Substitutions in a minibinder against nucleoside diphosphate kinase

The site on nucleoside diphosphate kinase from Desulforapulum autotrophicum posed a mixed chemical problem. Basic and acidic side chains lay among aromatic and aliphatic ones, many of them on loops, and any polar group that a binder hid from water would need a new partner in return.

Target sequence: MERTLSIIKPDGVKKNLIGEVVKRFQDQGIHIAALKMMQLTQKQAQGFYAVHRERPFFNSLTEFMTSGPIVVMVLEGDDVIAKNRKLMGATNFKEAEEGTIRRDFATDIEKNVVHGSDAPETAAFEIGYFFNDMEIVG

Starting minibinder, 68 residues: MLSAKEIVELLNKAKTDLEKVEILDKYADDIDEIYKKHGQPSYKPQSQEDKEMFVGYDVKLLEKIANQ

In silico complex, binder last:
Amino acid sequence: MERTLSIIKPDGVKKNLIGEVVKRFQDQGIHIAALKMMQLTQKQAQGFYAVHRERPFFNSLTEFMTSGPIVVMVLEGDDVIAKNRKLMGATNFKEAEEGTIRRDFATDIEKNVVHGSDAPETAAFEIGYFFNDMEIVG
Amino acid sequence: MLSAKEIVELLNKAKTDLEKVEILDKYADDIDEIYKKHGQPSYKPQSQEDKEMFVGYDVKLLEKIANQ
């Protein structure tokens, strides 16, 4: 059973979209194996985005992701990485297909409501970054 | 091996950020070498999400290099 990491970003939480996003996952038959709300520290955000440490956008990205609470989830299902990314829509919300989360609710390329792992290797890293085995109950 | 100018010419024809990402992926090794020659951080492998999110930065940087 495939797993992916989903994040409702600070802008999604602020817009009261937690319920909407969870409903869209469950409407598609996606199982939620773990879910928690957390406030990232700067070090936690920097670690998550460490590959970008030398890029000029690194500080604004980590500032955004620490600007408010997030909801992190482990999603589980057949082809769930691809399914989640289809539900999210293109990263540029102006290019996202009608009915996707980003088309419906995003207002910015960086402040784009949701994050989802894009491949099995990134999913494994991201899940392990946020959850220990005892927290994944599904 | 394409130059920055040649890559920018391809990028100027792209109509979407996703098309621009596809170009940057195709020429990632060329871009990494260009960046190294111009004192920029390496063009490292990124998740698809991050490529899409930050494509505009790399487009602007390649344009700057192409005009030097």

All structures and binding outcomes here were predicted by computer, and none was measured. A script chose the substitutions, making each mutant from the best design so far, called the incumbent, against which it was then compared. Substituted residues always belonged to the binder.

The first mutant carried Gln48Met and Asp58Phe, both in helix 3. Gln48 had rested against target Asp118, with a backbone hydrogen bond between them, and Asp58 had formed a salt bridge with target Arg55. Following these substitutions, predicted binding was reduced. The mutant could not be placed reliably on the target, so neither polar-to-hydrophobic exchange could be singled out.

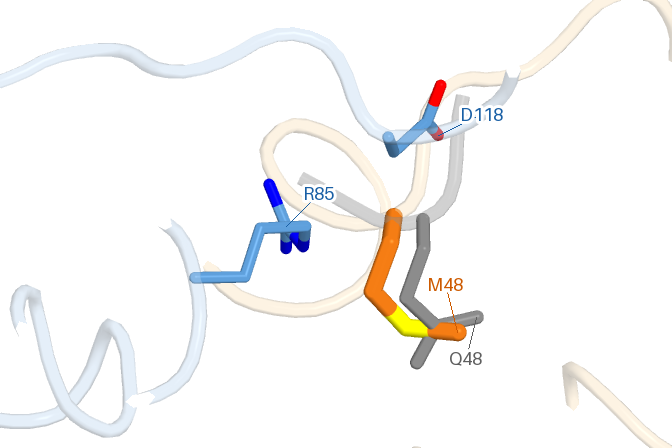
Gln48Met near target Arg85 and Asp118, with the old side chain gray, the new one orange and target residues blue. Here and below, any dashes link polar atoms that lie close in one sampled model; the discussion ignores those that don't recur across predictions.

The second mutant combined Ser47Ala, in the loop before helix 3, with Glu49Asn and Asp50Ser in that helix. Ser47 had grazed target Asp118, Glu49 had made salt bridges to target Arg85 and Arg102 and a hydrogen bond to Thr91, and Asp50 had hydrogen-bonded to target His52. In this variant, the modelled hold on the target was weaker. Its geometry was uncertain, but removing an acid from beside two arginines was a plausible cost.

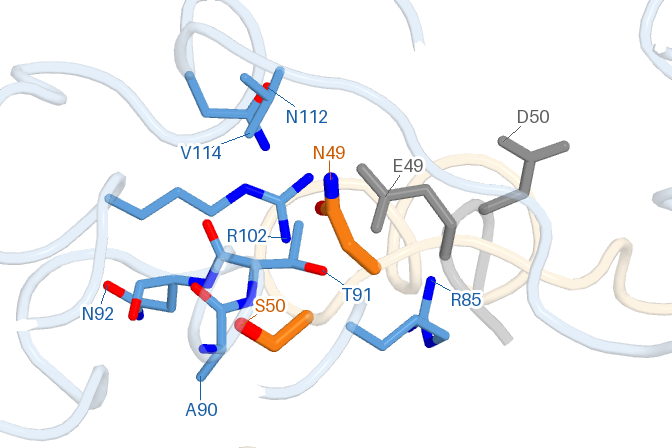
Glu49Asn and Asp50Ser, overlaid on the incumbent's pose, with target Arg85, Thr91 and Arg102.

Next came Ser47Leu, Glu52Asp and Asp58Tyr. Glu52, in helix 3, had hydrogen-bonded to both the backbone and side chain of target Thr91, while Ser47 had brushed target Asp118 and Asp58 had paired with target Arg55. Given these substitutions, the binder was expected to bind worse. No dependable contacts emerged, though the shorter aspartate may have reached the threonine less well.

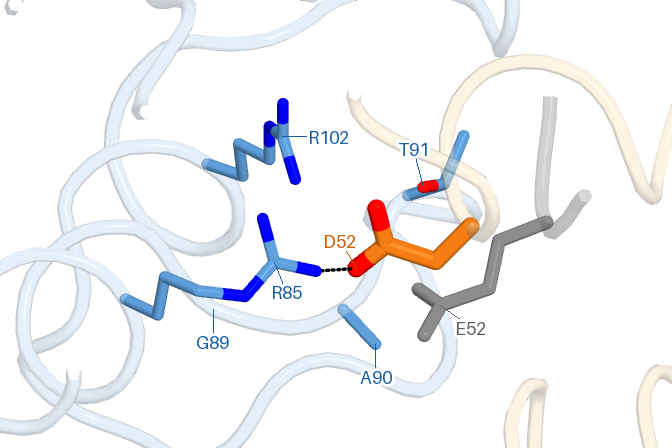
Glu52Asp beside target Ala90 and Thr91.

Glu49Arg and Met53Gly replaced the acid facing target Arg85 and Arg102, and a helix 3 methionine that had lain across target Thr91 and Glu110. The pair tended to worsen computed binding and left the arrangement unresolved. The new arginine probably met repulsion, while glycine offered no side chain for packing and generally destabilizes helices.

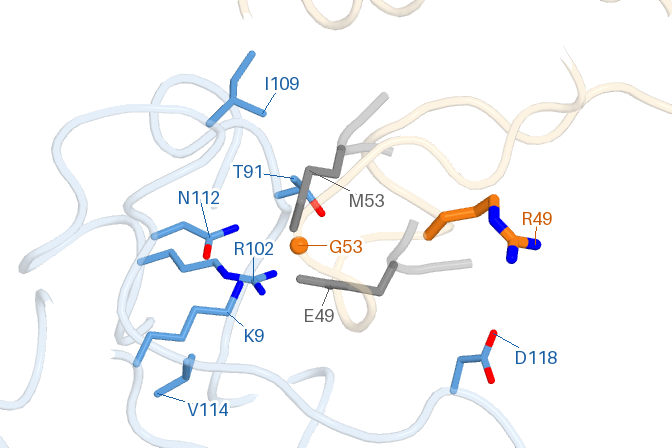
Glu49Arg and Met53Gly with target Lys9, Thr91 and Arg102.

Gln48Leu and Glu49Gln altered the neighbor of target Asp118 and the partner of the same two arginines. Under these substitutions, predicted affinity went down, and the binder's placement was unclear. Glutamine has nearly the shape of glutamate, which suggested that charge mattered at position 49, although the leucine may also have contributed.

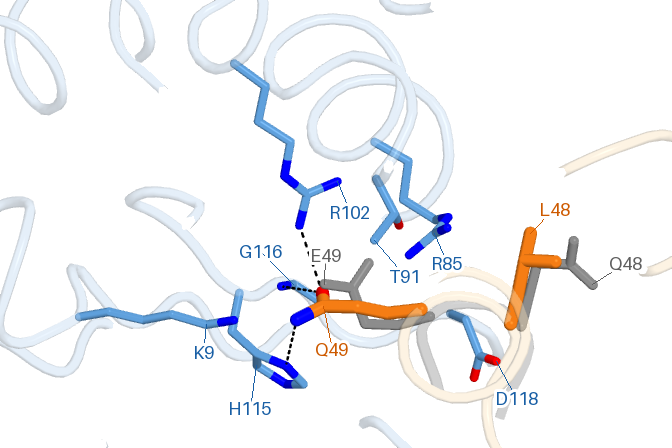
Glu49Gln and Gln48Leu among target Arg85, Arg102 and Asp118.

Asp50Ala and Glu52Trp changed the acids that had hydrogen-bonded to target His52 and Thr91, respectively. Following these changes, modelled binding was reduced. There was no trustworthy structure to inspect, but alanine's side chain cannot accept a hydrogen bond, and tryptophan may have fitted poorly against the target loop.

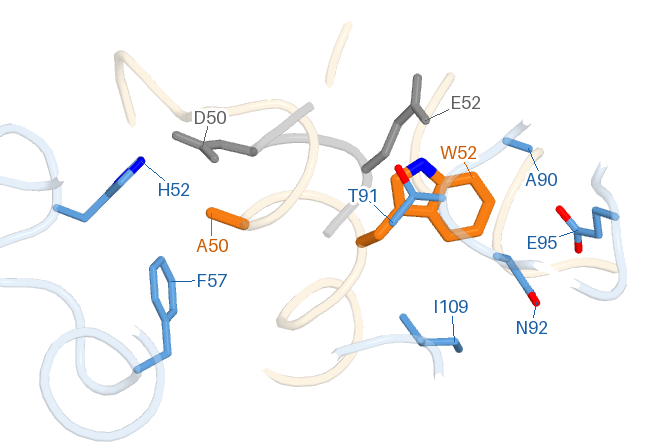
Glu52Trp and Asp50Ala with target His52, Thr91 and Asn92.

The seventh mutant paired Leu18Met, in helix 2, with Glu52Tyr. Leu18 had only skimmed target Glu95, whereas Glu52 had been closely engaged with target Thr91. The variant's predicted hold was weaker, and its position doubtful. Losing the carboxylate seemed the likelier cause, given how little the leucine had touched.

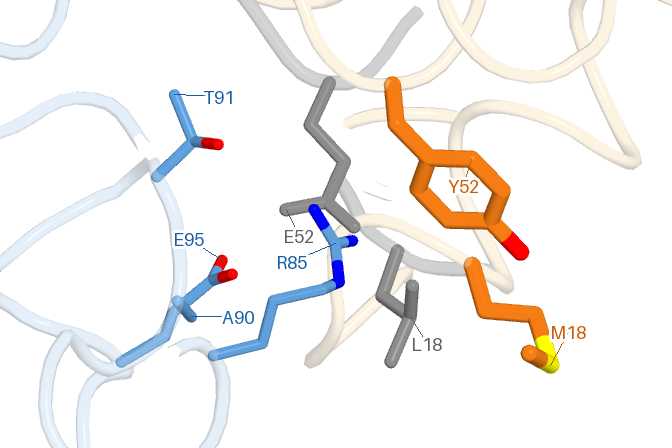
Glu52Tyr and Leu18Met near target Thr91 and Glu95.

The eighth mutant carried Gln46Leu, Phe54Tyr and Asp58Tyr. Loop residue Gln46 had leaned on target His52, Phe54 in helix 3 had contacted target His52, Phe57, Leu61 and Glu110, and Asp58 had held its salt bridge to target Arg55. Given this set, the binder was expected to bind better, and it became the incumbent with all three carried forward.

Leu46 now lay against target Arg55 and Phe57, Tyr54 against target Phe57 and Glu110, and Tyr58 against target Pro56 and Phe57. Elsewhere in the binder, Pro45 gained a backbone hydrogen bond to target Arg55, Glu49 settled against target Thr91, and Tyr57 gained a hydrogen bond to target Ser60. Binder Thr16 lost its packing with target Glu95, and binder Asp17 lost both a backbone hydrogen bond and a close like-charge approach to that residue. Surrounding target Phe57 with aliphatic and aromatic surface probably outweighed the lost salt bridge, though the credit could not be divided. Asp58Tyr had also appeared in the third mutant, so the accompanying substitutions evidently mattered.

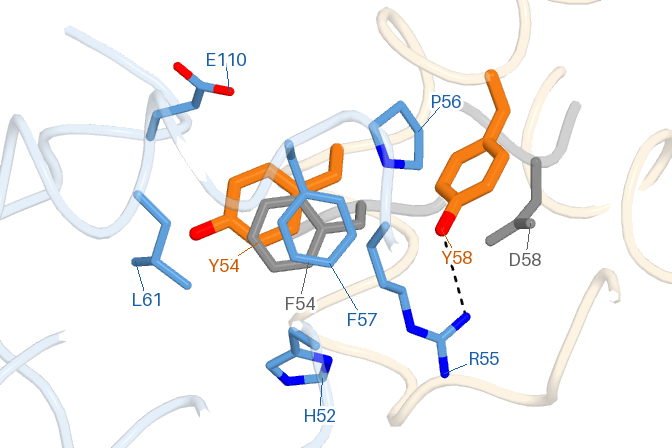
Phe54Tyr and Asp58Tyr with target Arg55, Pro56, Phe57 and Glu110.

Tyr54Phe, Tyr57Trp and Tyr58Thr then replaced the helix 3 tyrosines around target Phe57. Tyr57 had also touched target Pro56 and hydrogen-bonded to target Ser60 and Glu110. Under these substitutions, computed affinity went down sharply. Without a reliable structure the reason remained a guess, but the mutant lacked all three phenolic hydroxyls as well as the ring at position 58.

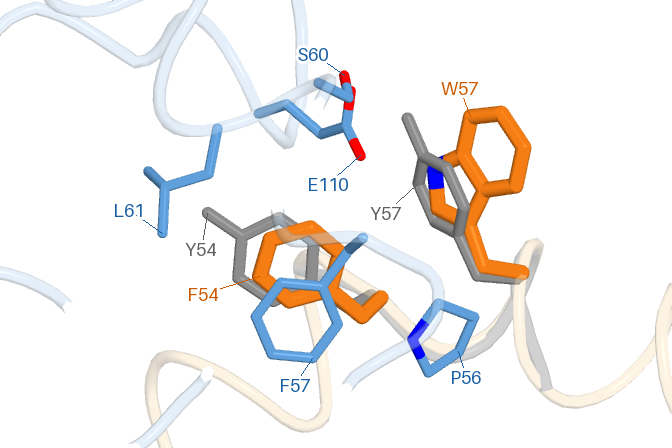
Tyr57Trp and Tyr54Phe, overlaid on the incumbent's pose, with target Phe57, Ser60 and Glu110.

The tenth mutant combined Glu52Gln, Tyr54His and Tyr58Gln. Glu52 had rested on target Thr91, and both tyrosines on target Phe57. Following the substitutions, predicted binding was greatly reduced. The new contacts could not be established, but smaller, more polar side chains presumably covered the target's phenyl ring less well.

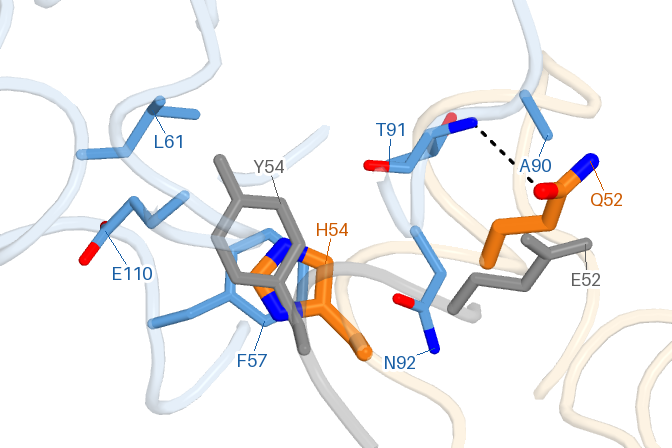
Glu52Gln and Tyr54His near target Phe57, Thr91 and Glu110.

Lys44Glu and Glu49Thr changed a loop residue with a backbone hydrogen bond to target Arg55, and the acid bridging target Arg85 and Arg102. In this variant, the modelled hold was much weaker, with no clear binding geometry. Threonine, being short and neutral, was unlikely to stand in for the salt bridges, and the effect of the loop's charge reversal could not be separated out.

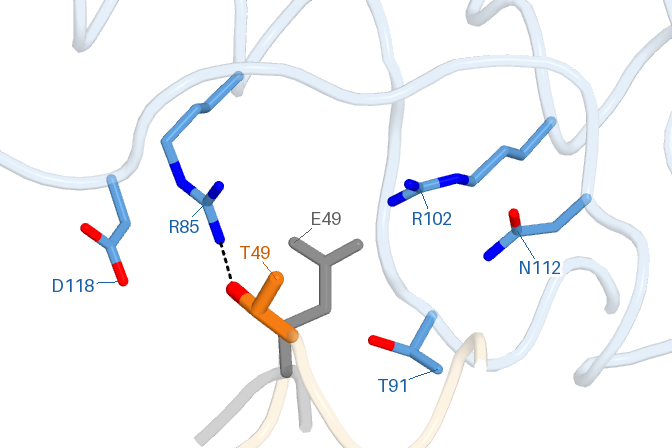
Glu49Thr with target Arg85, Thr91 and Arg102.

Lys44Leu, Glu49Gln and Asp50Glu involved the same two positions, along with the hydrogen-bond partner of target His52. Given these substitutions, the binder was expected to bind far worse. Its placement was again uncertain. Neutralizing position 49 was a recurring suspect, and an extra methylene at position 50 may have misaligned that carboxylate.

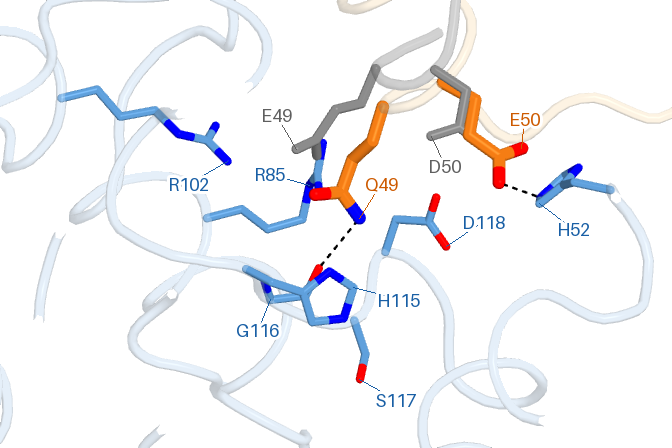
Glu49Gln and Asp50Glu among target His52, Arg85 and Arg102.

The thirteenth mutant carried Leu46Asp and Tyr57Ile. Leu46 had lain along target Arg55 and Phe57, and Tyr57 had spanned target Pro56, Phe57, Ser60 and Glu110. This combination worsened computed binding severely and yielded no credible complex. A charge beside the target's phenyl ring was probably costly, and isoleucine had neither the reach nor the hydroxyl of tyrosine.

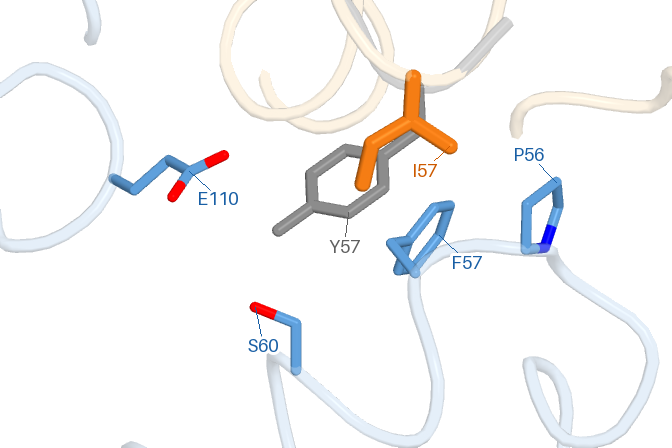
Tyr57Ile beside target Pro56, Phe57, Ser60 and Glu110.

Lys44Trp, Tyr54Trp and Tyr57Met replaced the loop lysine next to target Arg55 and two tyrosines that had touched target Phe57 and Glu110. Under these substitutions, predicted affinity fell steeply. Although the contacts were unresolved, hydrophobic bulk alone appeared insufficient: tryptophan may have crowded position 54, and methionine could not reproduce the hydrogen bonds of Tyr57.

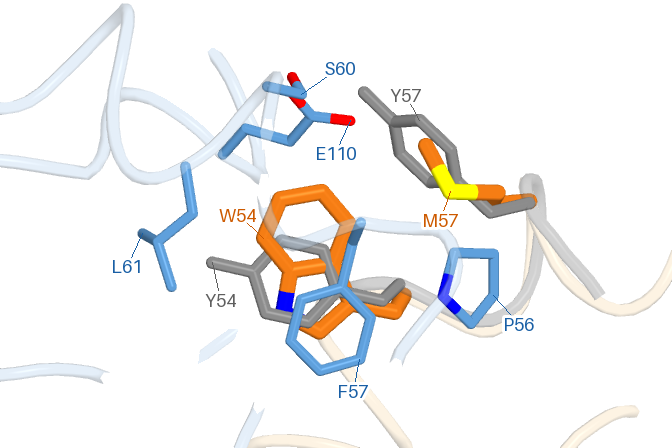
Tyr57Met and Tyr54Trp with target Phe57, Ser60, Leu61 and Glu110.

Asp17Tyr, Glu52Gln and Tyr54Asp came next. Asp17, in helix 2, had made glancing contact with target Ile109, Glu52 had met target Thr91, and Tyr54 had met target Phe57 and Glu110. Following these changes, modelled binding was much reduced. No arrangement could be trusted, but Asp54 would plausibly have given up aromatic packing while bringing a negative charge toward the target glutamate.

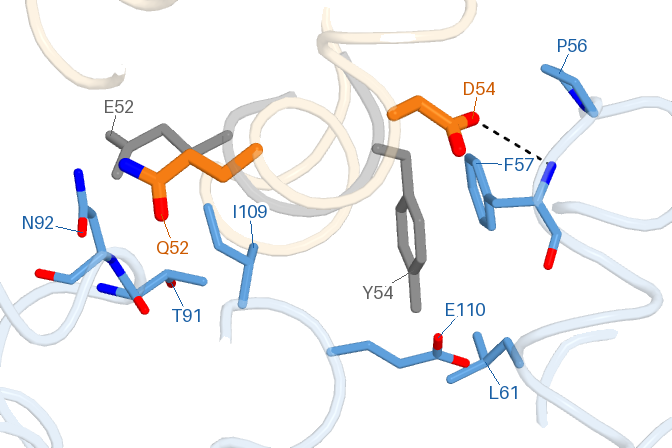
Glu52Gln and Tyr54Asp near target Phe57, Thr91 and Glu110.

The sixteenth mutant paired Asp17Glu with Pro45Gly. Asp17 had just reached target Ile109, and Pro45, in the loop, had made a backbone hydrogen bond to target Arg55. In this variant, the predicted hold on the target was far stronger, and both substitutions passed into a new incumbent.

Glu17 now rested against target Ile109, whereas Gly45 lost the hydrogen bond and only brushed target Arg55. Binder Pro41 and Leu61 both gained contact with target Pro56. The longer acid may have supplied reach, and glycine, which permits backbone angles that proline forbids, may have let the loop settle differently. Neither was tested alone, and these modest contact changes did not fully explain so large a gain.

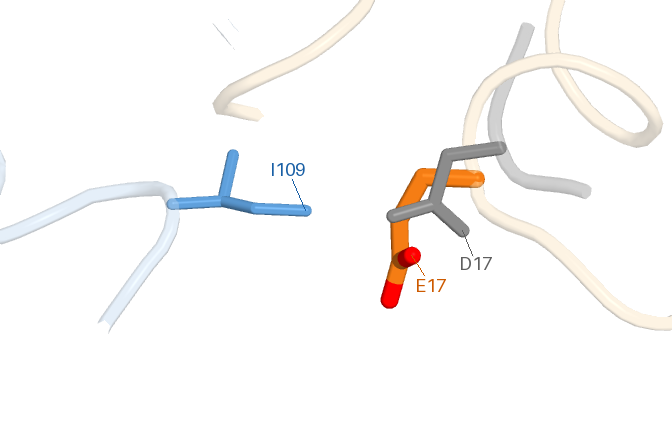
Asp17Glu beside target Ile109.

The seventeenth mutant carried Glu52Asp, Met53Ala and Tyr57Phe. Glu52 had touched target Thr91, Met53 had covered target Thr91 and Glu110, and Tyr57 had hydrogen-bonded to target Ser60 and Glu110. Given these substitutions, the binder was expected to bind far worse. Asp52 still met the threonine, but Ala53 made only faint contact with target Thr91, Ile109 and Glu110. The binder's new phenylalanine stayed against target Pro56, Phe57 and Ser60, without either hydrogen bond. The missing hydroxyl and the lost methionine packing were the likely causes, in unknown proportion.

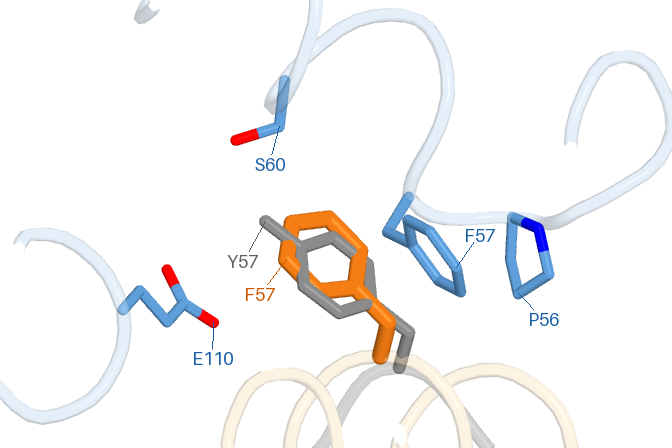
Tyr57Phe with target Pro56, Phe57, Ser60 and Glu110.

The best design overall was the sixteenth mutant, which differed from the start by Asp17Glu, Pro45Gly, Gln46Leu, Phe54Tyr and Asp58Tyr. It was predicted to bind far better than the starting design, and its interface was modelled with confidence.

Final sequence: MLSAKEIVELLNKAKTELEKVEILDKYADDIDEIYKKHGQPSYKGLSQEDKEMYVGYYVKLLEKIANQ

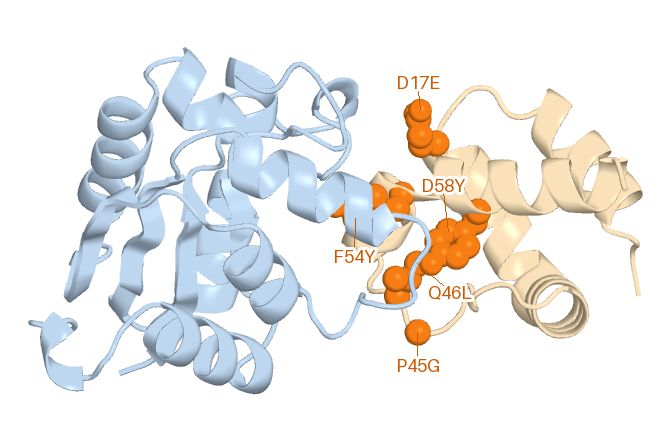
The whole final complex, with the target pale blue, the binder pale orange and side chains that differ from the start shown as orange spheres.

Taken together, the predictions favored a binder whose helix 3 offered acids at one end and aromatic rings farther along. The preferred acids were Glu49 for target Arg85 and Arg102, Asp50 for target His52, and Glu52 against target Thr91, followed by the long, nonpolar Met53 over target Thr91 and Glu110. Around target Pro56 and Phe57, the predictions favored leucine at binder position 46 and tyrosines at 54, 57 and 58, with the Tyr57 hydroxyl reaching target Ser60 and Glu110. The best model also held target Arg55 through backbone hydrogen bonds from binder Ser42 and Lys44, and combined glycine at position 45 with Glu17 against target Ile109.

The predictions disfavored mutants that neutralized or reversed the charge at binder position 49, altered the acids at 50 and 52, truncated Met53, put an acid at 46 or 54, or replaced Tyr57, even with another aromatic residue. Because every mutant carried several substitutions, these preferences for individual positions remained inferences.